# A minibinder and its interface with a RelE/ParE toxin

The target, a type II toxin-antitoxin system RelE/ParE family toxin from Mesorhizobium: MRRLIFAAQAETDLEAITEHIAKDNPFRAVTFLQELRSACFELRAMPERYSLIPRYQSSGIRRRVHDNYLIFFHVGTDTVEILHVLHGAMDYEQILFPGA

The starting binder: SGKEAKKLLEQIRRLLLLFQFENRMNEAFAKGLEIVGQEHKAKLDKFKDSAVADYKKLLEEVEDEEEADRKAKEFEKKAAKAMDEFVEKLAQ

Here is the predicted structure of the unmutated complex.
Amino acid sequence: MRRLIFAAQAETDLEAITEHIAKDNPFRAVTFLQELRSACFELRAMPERYSLIPRYQSSGIRRRVHDNYLIFFHVGTDTVEILHVLHGAMDYEQILFPGA
Amino acid sequence: SGKEAKKLLEQIRRLLLLFQFENRMNEAFAKGLEIVGQEHKAKLDKFKDSAVADYKKLLEEVEDEEEADRKAKEFEKKAAKAMDEFVEKLAQ
Repeated sequence: MRRLIFAAQAETDLEAITEHIAKDNPFRAVTFLQELRSACFELRAMPERYSLIPRYQSSGIRRRVHDNYLIFFHVGTDTVEILHVLHGAMDYEQILFPGA
Repeated sequence: SGKEAKKLLEQIRRLLLLFQFENRMNEAFAKGLEIVGQEHKAKLDKFKDSAVADYKKLLEEVEDEEEADRKAKEFEKKAAKAMDEFVEKLAQ
């Protein structure tokens, strides 16, 4: 089973999402953080079943939908690296592919 | 209630601390495995899992938020040093 690694920016994303939800619903922030972590850990099994990003397939970056968020990750030989967790309404292509 | 909301915010902070520590230990595991090789994978896995479990228990047992932060920082430093020393011993 591949190792799961979070990029520094993905850690920052999770912190920001959790703090944002907690402003209105701290209980939901706790449960949502746990759900997001679980969804990320599930990617260690059969990660390639999730689609590559349209228009950026050569990047190798895949995405998984969880609620209103997108989990962006890359599948390595022995790793799954979580690159970002972003709200679906964000301009995530600019975040992932700046200057492209 | 305000008391329940404050308690949940403290729980959120501790979950984020645990998540960040797990990620640090996974990074240290990956680096250690490159040094010592696949024959020691199980030993490194056990060390990492034990450290994460002990850190989680620390965060669950300490009620005071300032004390929890202090003990968490101390544990993080000790765990990083212990992993480095464990890798060095295995590499000998």

The binder's first helix lies across a site built from target helices and strands. At one end, binder Leu8, Gln11 and Ile12 cover a hydrophobic patch of target Pro26, Phe27 and Val30. In the middle, binder Leu16 and Phe19 meet target Phe6, Leu14 and Leu33, bordered by the charged Glu11, Glu15 and Arg37. Farther along, the helix reaches the target strand that runs from Arg3 to Phe6.

None of these binders has been made or assayed, so all structures and outcomes are computed. Each round compares an edit with the parent, the best design so far, and only a predicted gain is carried forward.

## Along the first helix

How does N23K, near the middle of the interface, compare with the parent? Predicted affinity decreases. Binder Asn23 rests against target Phe6 and hydrogen bonds to its backbone and to target Glu11, whereas the lysine variant cannot be placed reliably. A long, charged side chain probably fits this spot poorly.

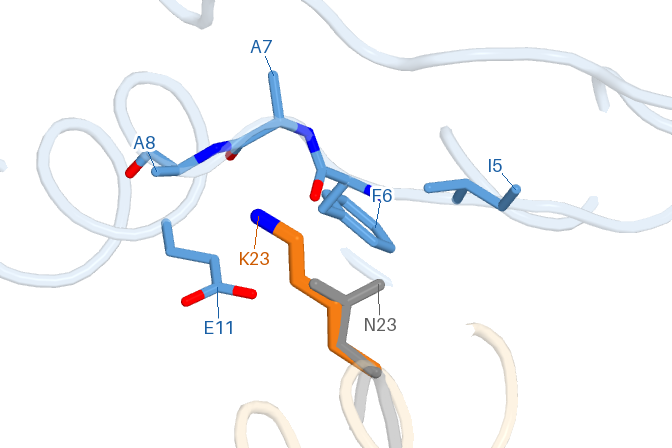
N23K is overlaid on the parent's pose near target Phe6 and Glu11, with the old side chain gray, the new one orange and target residues blue. Only one of the repeated predictions is pictured each time, with dashes for its possible hydrogen bonds; the discussion ignores those that don't recur across predictions.

What follows from L8I, early in the helix? The calculation has no clear preference. Isoleucine covers target Pro26 and Phe27 just as leucine does, which suggests that this patch accepts either hydrophobic shape.

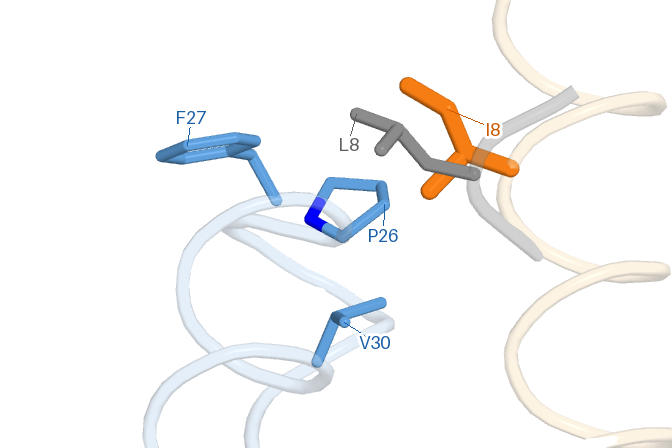
L8I is shown with target Pro26, Phe27 and Val30.

What does A30D do opposite the target strand? Predicted affinity stays about the same. Binder Ala30 only grazes target Arg3, while aspartate forms a salt bridge with it. The cost of drawing two charges partly out of water may cancel their attraction.

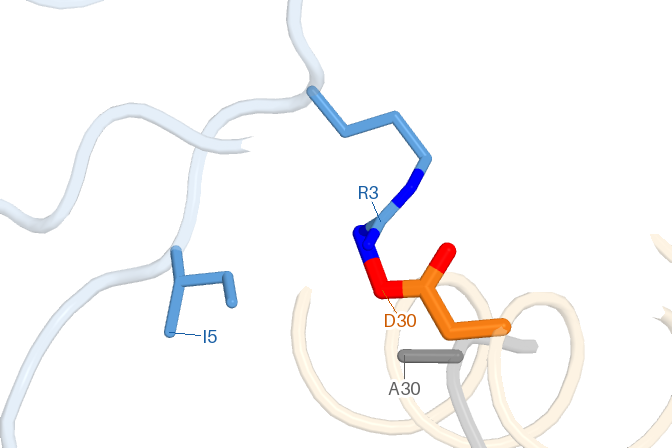
A30D appears beside target Arg3 and Ile5.

How does E22L fare at the border of the site? It is disfavored by the calculation. Binder Glu22 makes a salt bridge with target Arg37, and with leucine the model finds no dependable binding arrangement. Leucine cannot complement the arginine's charge, which may account for the loss.

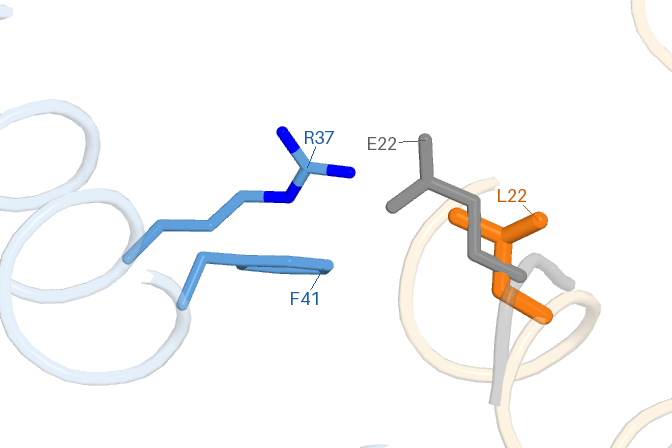
E22L is drawn with target Arg37 and Phe41.

What comes of Q11I, over the hydrophobic patch? The prediction holds level. Glutamine and isoleucine both lean on target Val30, so the more hydrophobic side chain finds no additional partner.

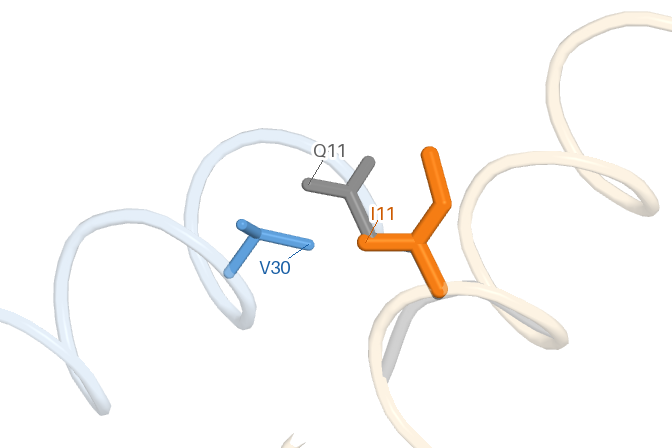
Q11I is shown next to target Val30.

Where does E27N, which removes a negative charge, leave the design? Modelled affinity is essentially unchanged. Binder Glu27 lies near the like-charged target Glu11, while asparagine merely brushes target Ile5. Relieving that repulsion is apparently not enough to matter.

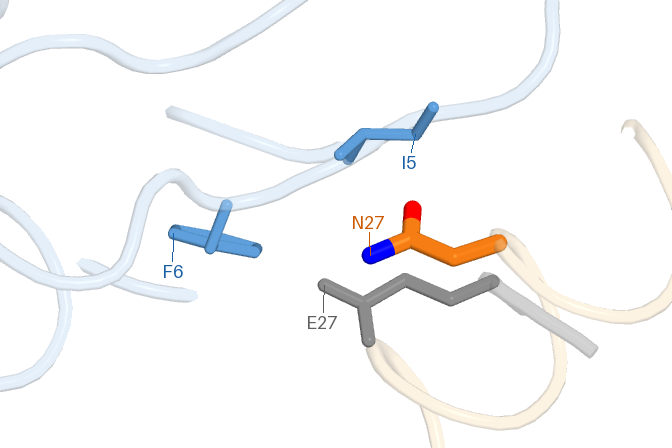
E27N appears with target Ile5 and Phe6.

## The acidic border and the ends of the helix

What happens with Q20K, midway along the helix? Predicted affinity increases. Binder Gln20 hardly reaches target Glu11 and Glu15, but lysine lies against Glu15 and forms a salt bridge with it. Its length and positive charge seem to suit this acidic surface, and Q20K joins the parent.

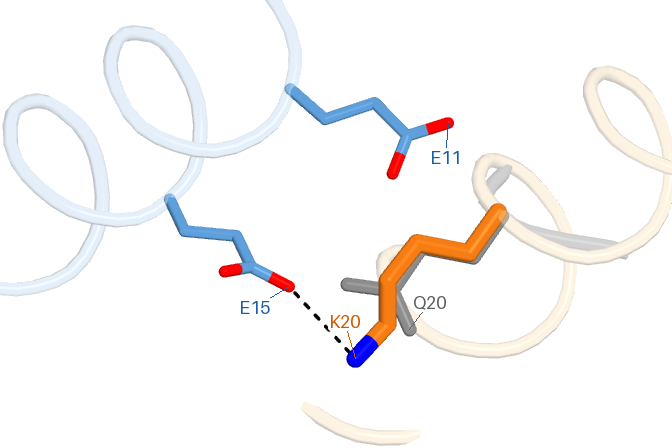
Q20K is drawn with target Glu11 and Glu15.

How does the calculation treat L33Y, late in the helix? It finds little difference. Binder Leu33 has no lasting contact with the target, and tyrosine only skims target Arg3. Elsewhere, binder Asn23 loses its hydrogen bond to the target Phe6 backbone, without an evident net cost.

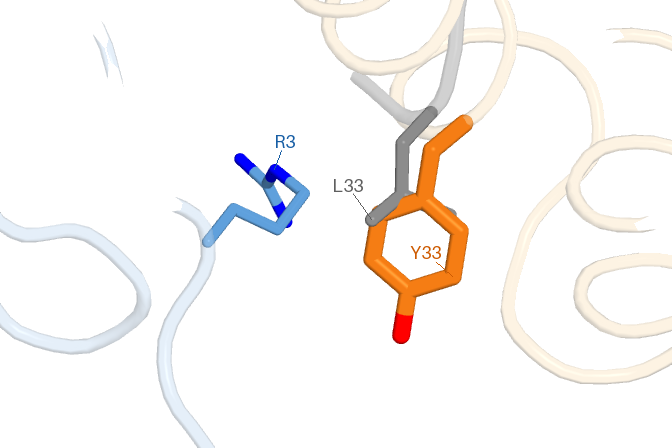
L33Y is shown beside target Arg3.

What about A5G, at the opposite end? There is neither a predicted gain nor a loss. Binder Ala5 makes only glancing contact with target Pro26, so glycine presumably has little to give up. The bond from binder Asn23 to the target Phe6 backbone drops out here too.

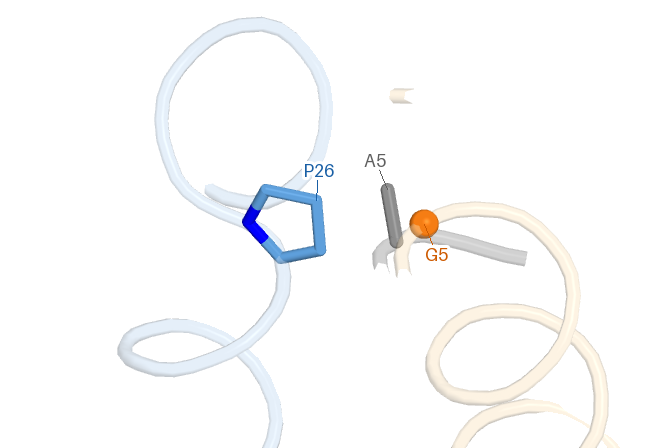
A5G appears near target Pro26.

## Around the target strand

What is the effect of N23F, in the middle of the interface? Predicted affinity is about level with the parent's. The asparagine's hydrogen bonds give way to ring packing against target Leu4, Phe6 and Phe41. Binder Leu16 also picks up target Leu14 and binder Ala30 meets target Arg3, while binder Phe19 leaves target Phe6. Hydrophobic contact seems able to replace the hydrogen bonds, so the earlier trouble with lysine may lie in its charge.

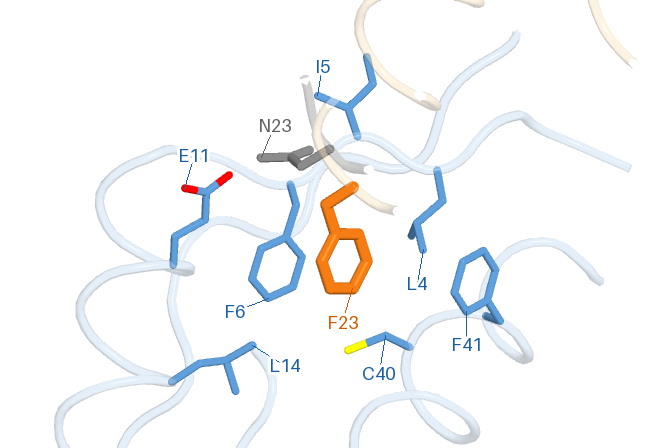
N23F is shown among target residues including Leu4, Phe6, Glu11 and Phe41.

How does K48V, in the binder's second helix, turn out? It brings a large predicted gain and enters the parent. Binder Lys48 has no stable target partner, whereas valine sits against target Arg3. The backbone of binder Asp45 now hydrogen bonds to that arginine, and target Asp78 gains packing from binder Leu33 and a hydrogen bond from binder Gln38. Packing is lost between binder Leu16 and target Glu15, and between binder Asn23 and target Glu11. A plausible reading is that removing a long, positive side chain lets this region settle around the arginine.

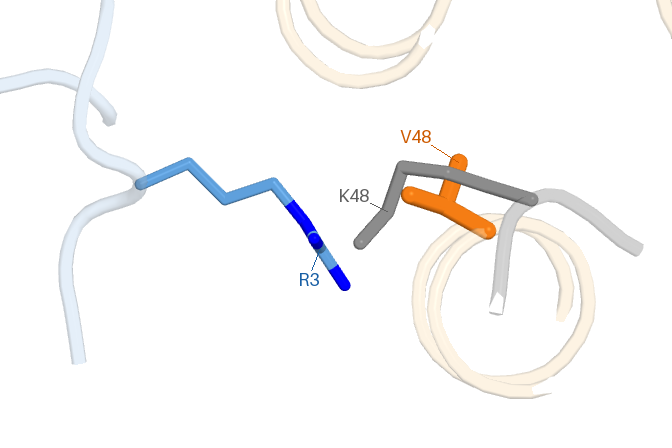
K48V is drawn beside target Arg3.

Back on the first helix, what does R24Y do? Computed affinity scarcely moves. Binder Arg24 forms a salt bridge with target Glu11, and tyrosine finds no regular partner. Meanwhile binder Glu27 shifts away from target Glu11 and onto target Ile5, so the bridge may be either dispensable or compensated.

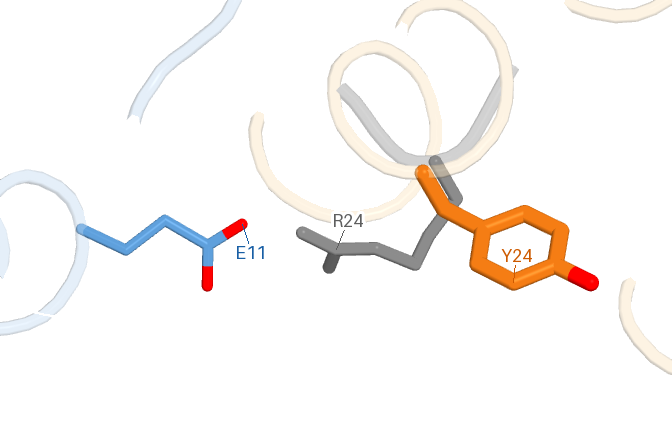
R24Y appears with target Glu11.

## The binder loop and target Asp78

How does Q38R compare, in the loop after the first helix? It is neutral in the calculation. A hydrogen bond to target Asp78 becomes a salt bridge, but binder Lys41 loses its own bridge to that aspartate. One positive partner appears simply to replace another.

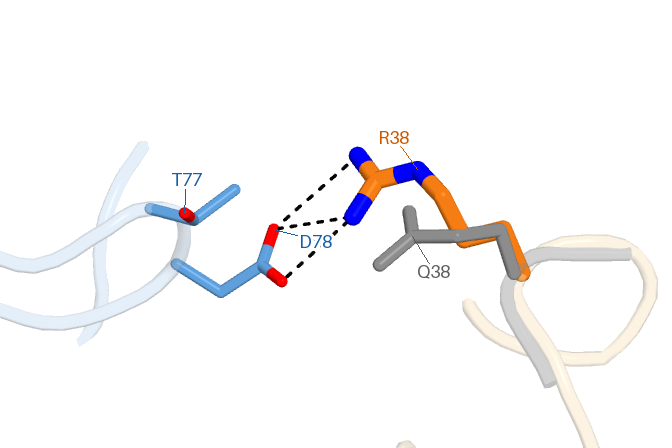
Q38R is shown with target Thr77 and Asp78.

And Q38N, at the same position? Predicted affinity again stays put. The shorter amide only just reaches target Asp78, which suggests that the glutamine's hydrogen bond contributes little by itself.

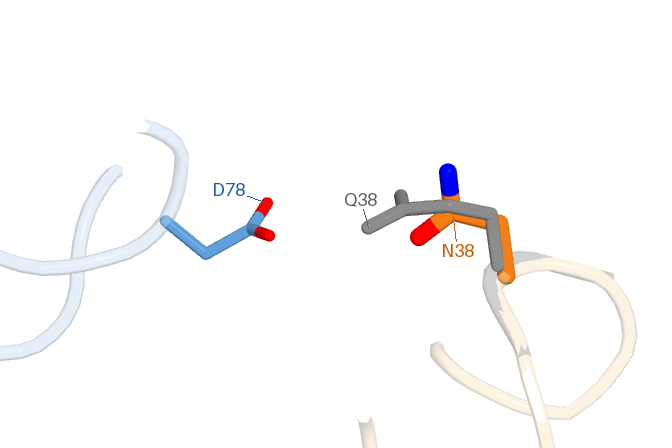
Q38N is drawn next to target Asp78.

## The contact face of the first helix

What does L8I do in the current parent? The predicted effect is negligible. Binder Leu8 touches target Pro26 and Phe27, while isoleucine this time keeps only Pro26. The patch seems tolerant of small changes in fit.

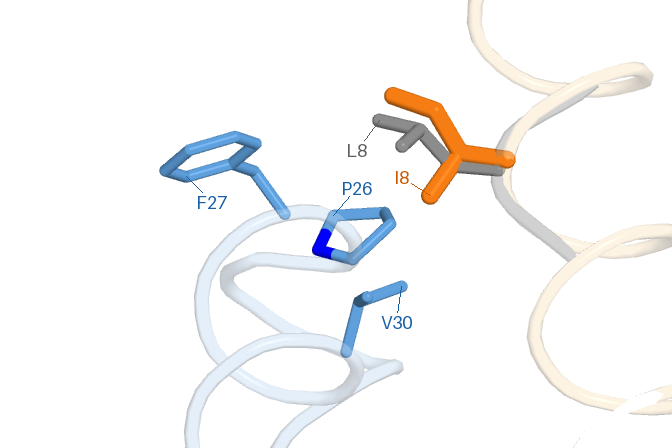
L8I appears beside target Pro26, Phe27 and Val30.

What results from the charge reversal E27K? It is favored by the calculation and carried forward. The like-charge pairing of binder Glu27 with target Glu11 disappears, and lysine lies along target Ile5 and hydrogen bonds to the target Phe6 backbone. Binder Leu16 and Lys20 gain packing against target Glu15 and Glu11, respectively, although binder Arg24 loses its salt bridge. Since E27N also removed the charge, to no effect in an earlier parent, the added contacts are the likelier cause.

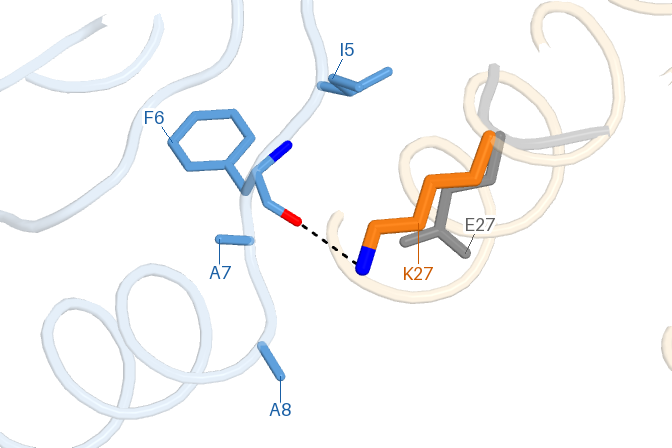
E27K is shown with target Ile5, Phe6, Ala7 and Ala8.

How does L9Y fare at the edge of the hydrophobic patch? Expected affinity is much the same. Binder Leu9 is only marginally in touch with target Ala22 and Pro26, whereas tyrosine presses on both and hydrogen bonds to the Ala22 backbone. Binder Lys20 loses its packing on target Glu11, but the contacts do not clearly explain the flat result.

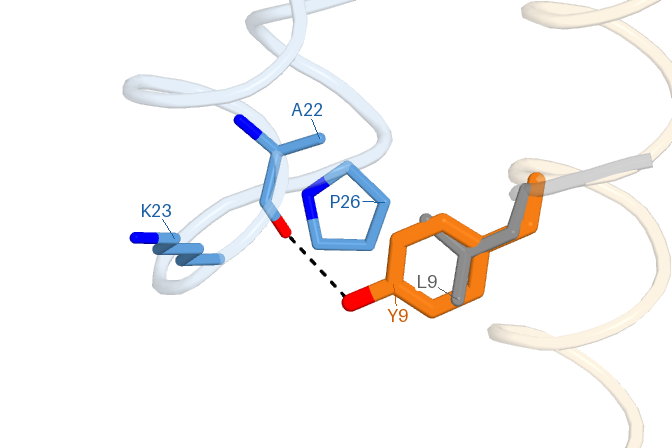
L9Y is drawn with target Ala22, Lys23 and Pro26.

What does K20R change at the acidic border? The calculation rates it about equal to the parent. Both side chains form a salt bridge with target Glu15, with lysine resting on target Glu11 and arginine on Glu15 itself. Either long, positive side chain appears to serve.

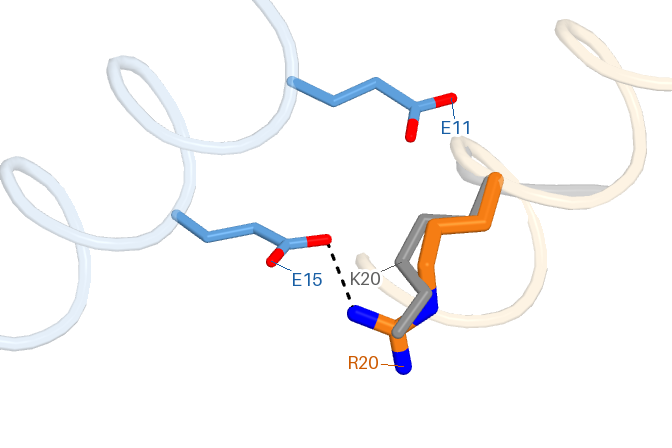
K20R appears with target Glu11 and Glu15.

## The whole interface

The best design carries Q20K+E27K+K48V, with a large predicted gain over the start: SGKEAKKLLEQIRRLLLLFKFENRMNKAFAKGLEIVGQEHKAKLDKFVDSAVADYKKLLEEVEDEEEADRKAKEFEKKAAKAMDEFVEKLAQ

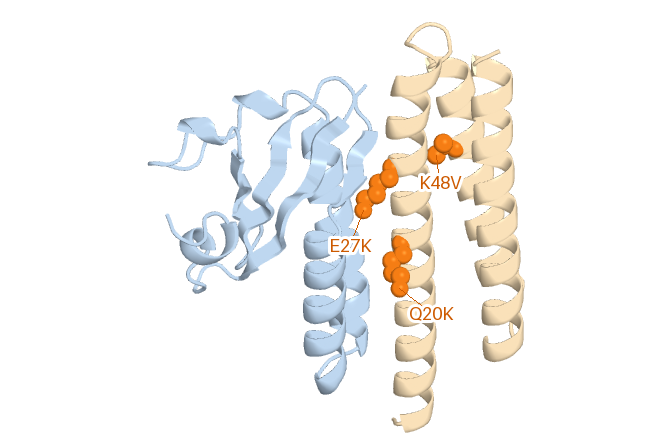
The final complex is shown with the target pale blue, the binder pale orange and the side chains from Q20K+E27K+K48V as orange spheres.

The predictions favor a helix whose hydrophobic face, binder Leu8, Ile12, Leu15, Leu16 and Phe19, runs from target Pro26 and Val30 to target Leu33, Leu14 and Phe6. Of these binder positions only 8 is varied, and it accepts isoleucine. Beside that face they favor complementary charges: glutamate at binder position 22 for target Arg37, and lysine or arginine at 20 for target Glu15.

Along the target strand, binder position 23 can hold a hydrogen-bonding asparagine or a well-packed phenylalanine, and 27 does best with a lysine that reaches the target Phe6 backbone. The largest predicted gain comes from a compact, uncharged valine at binder position 48, next to target Arg3, which also pairs with binder Asp45 and Asp49.

The calculations argue against lysine at binder positions 23 and 48, and against trading binder Glu22 for leucine. They show little reward for new or altered contacts at binder positions 9, 30, 33 and 38, even when a hydrogen bond or salt bridge appears.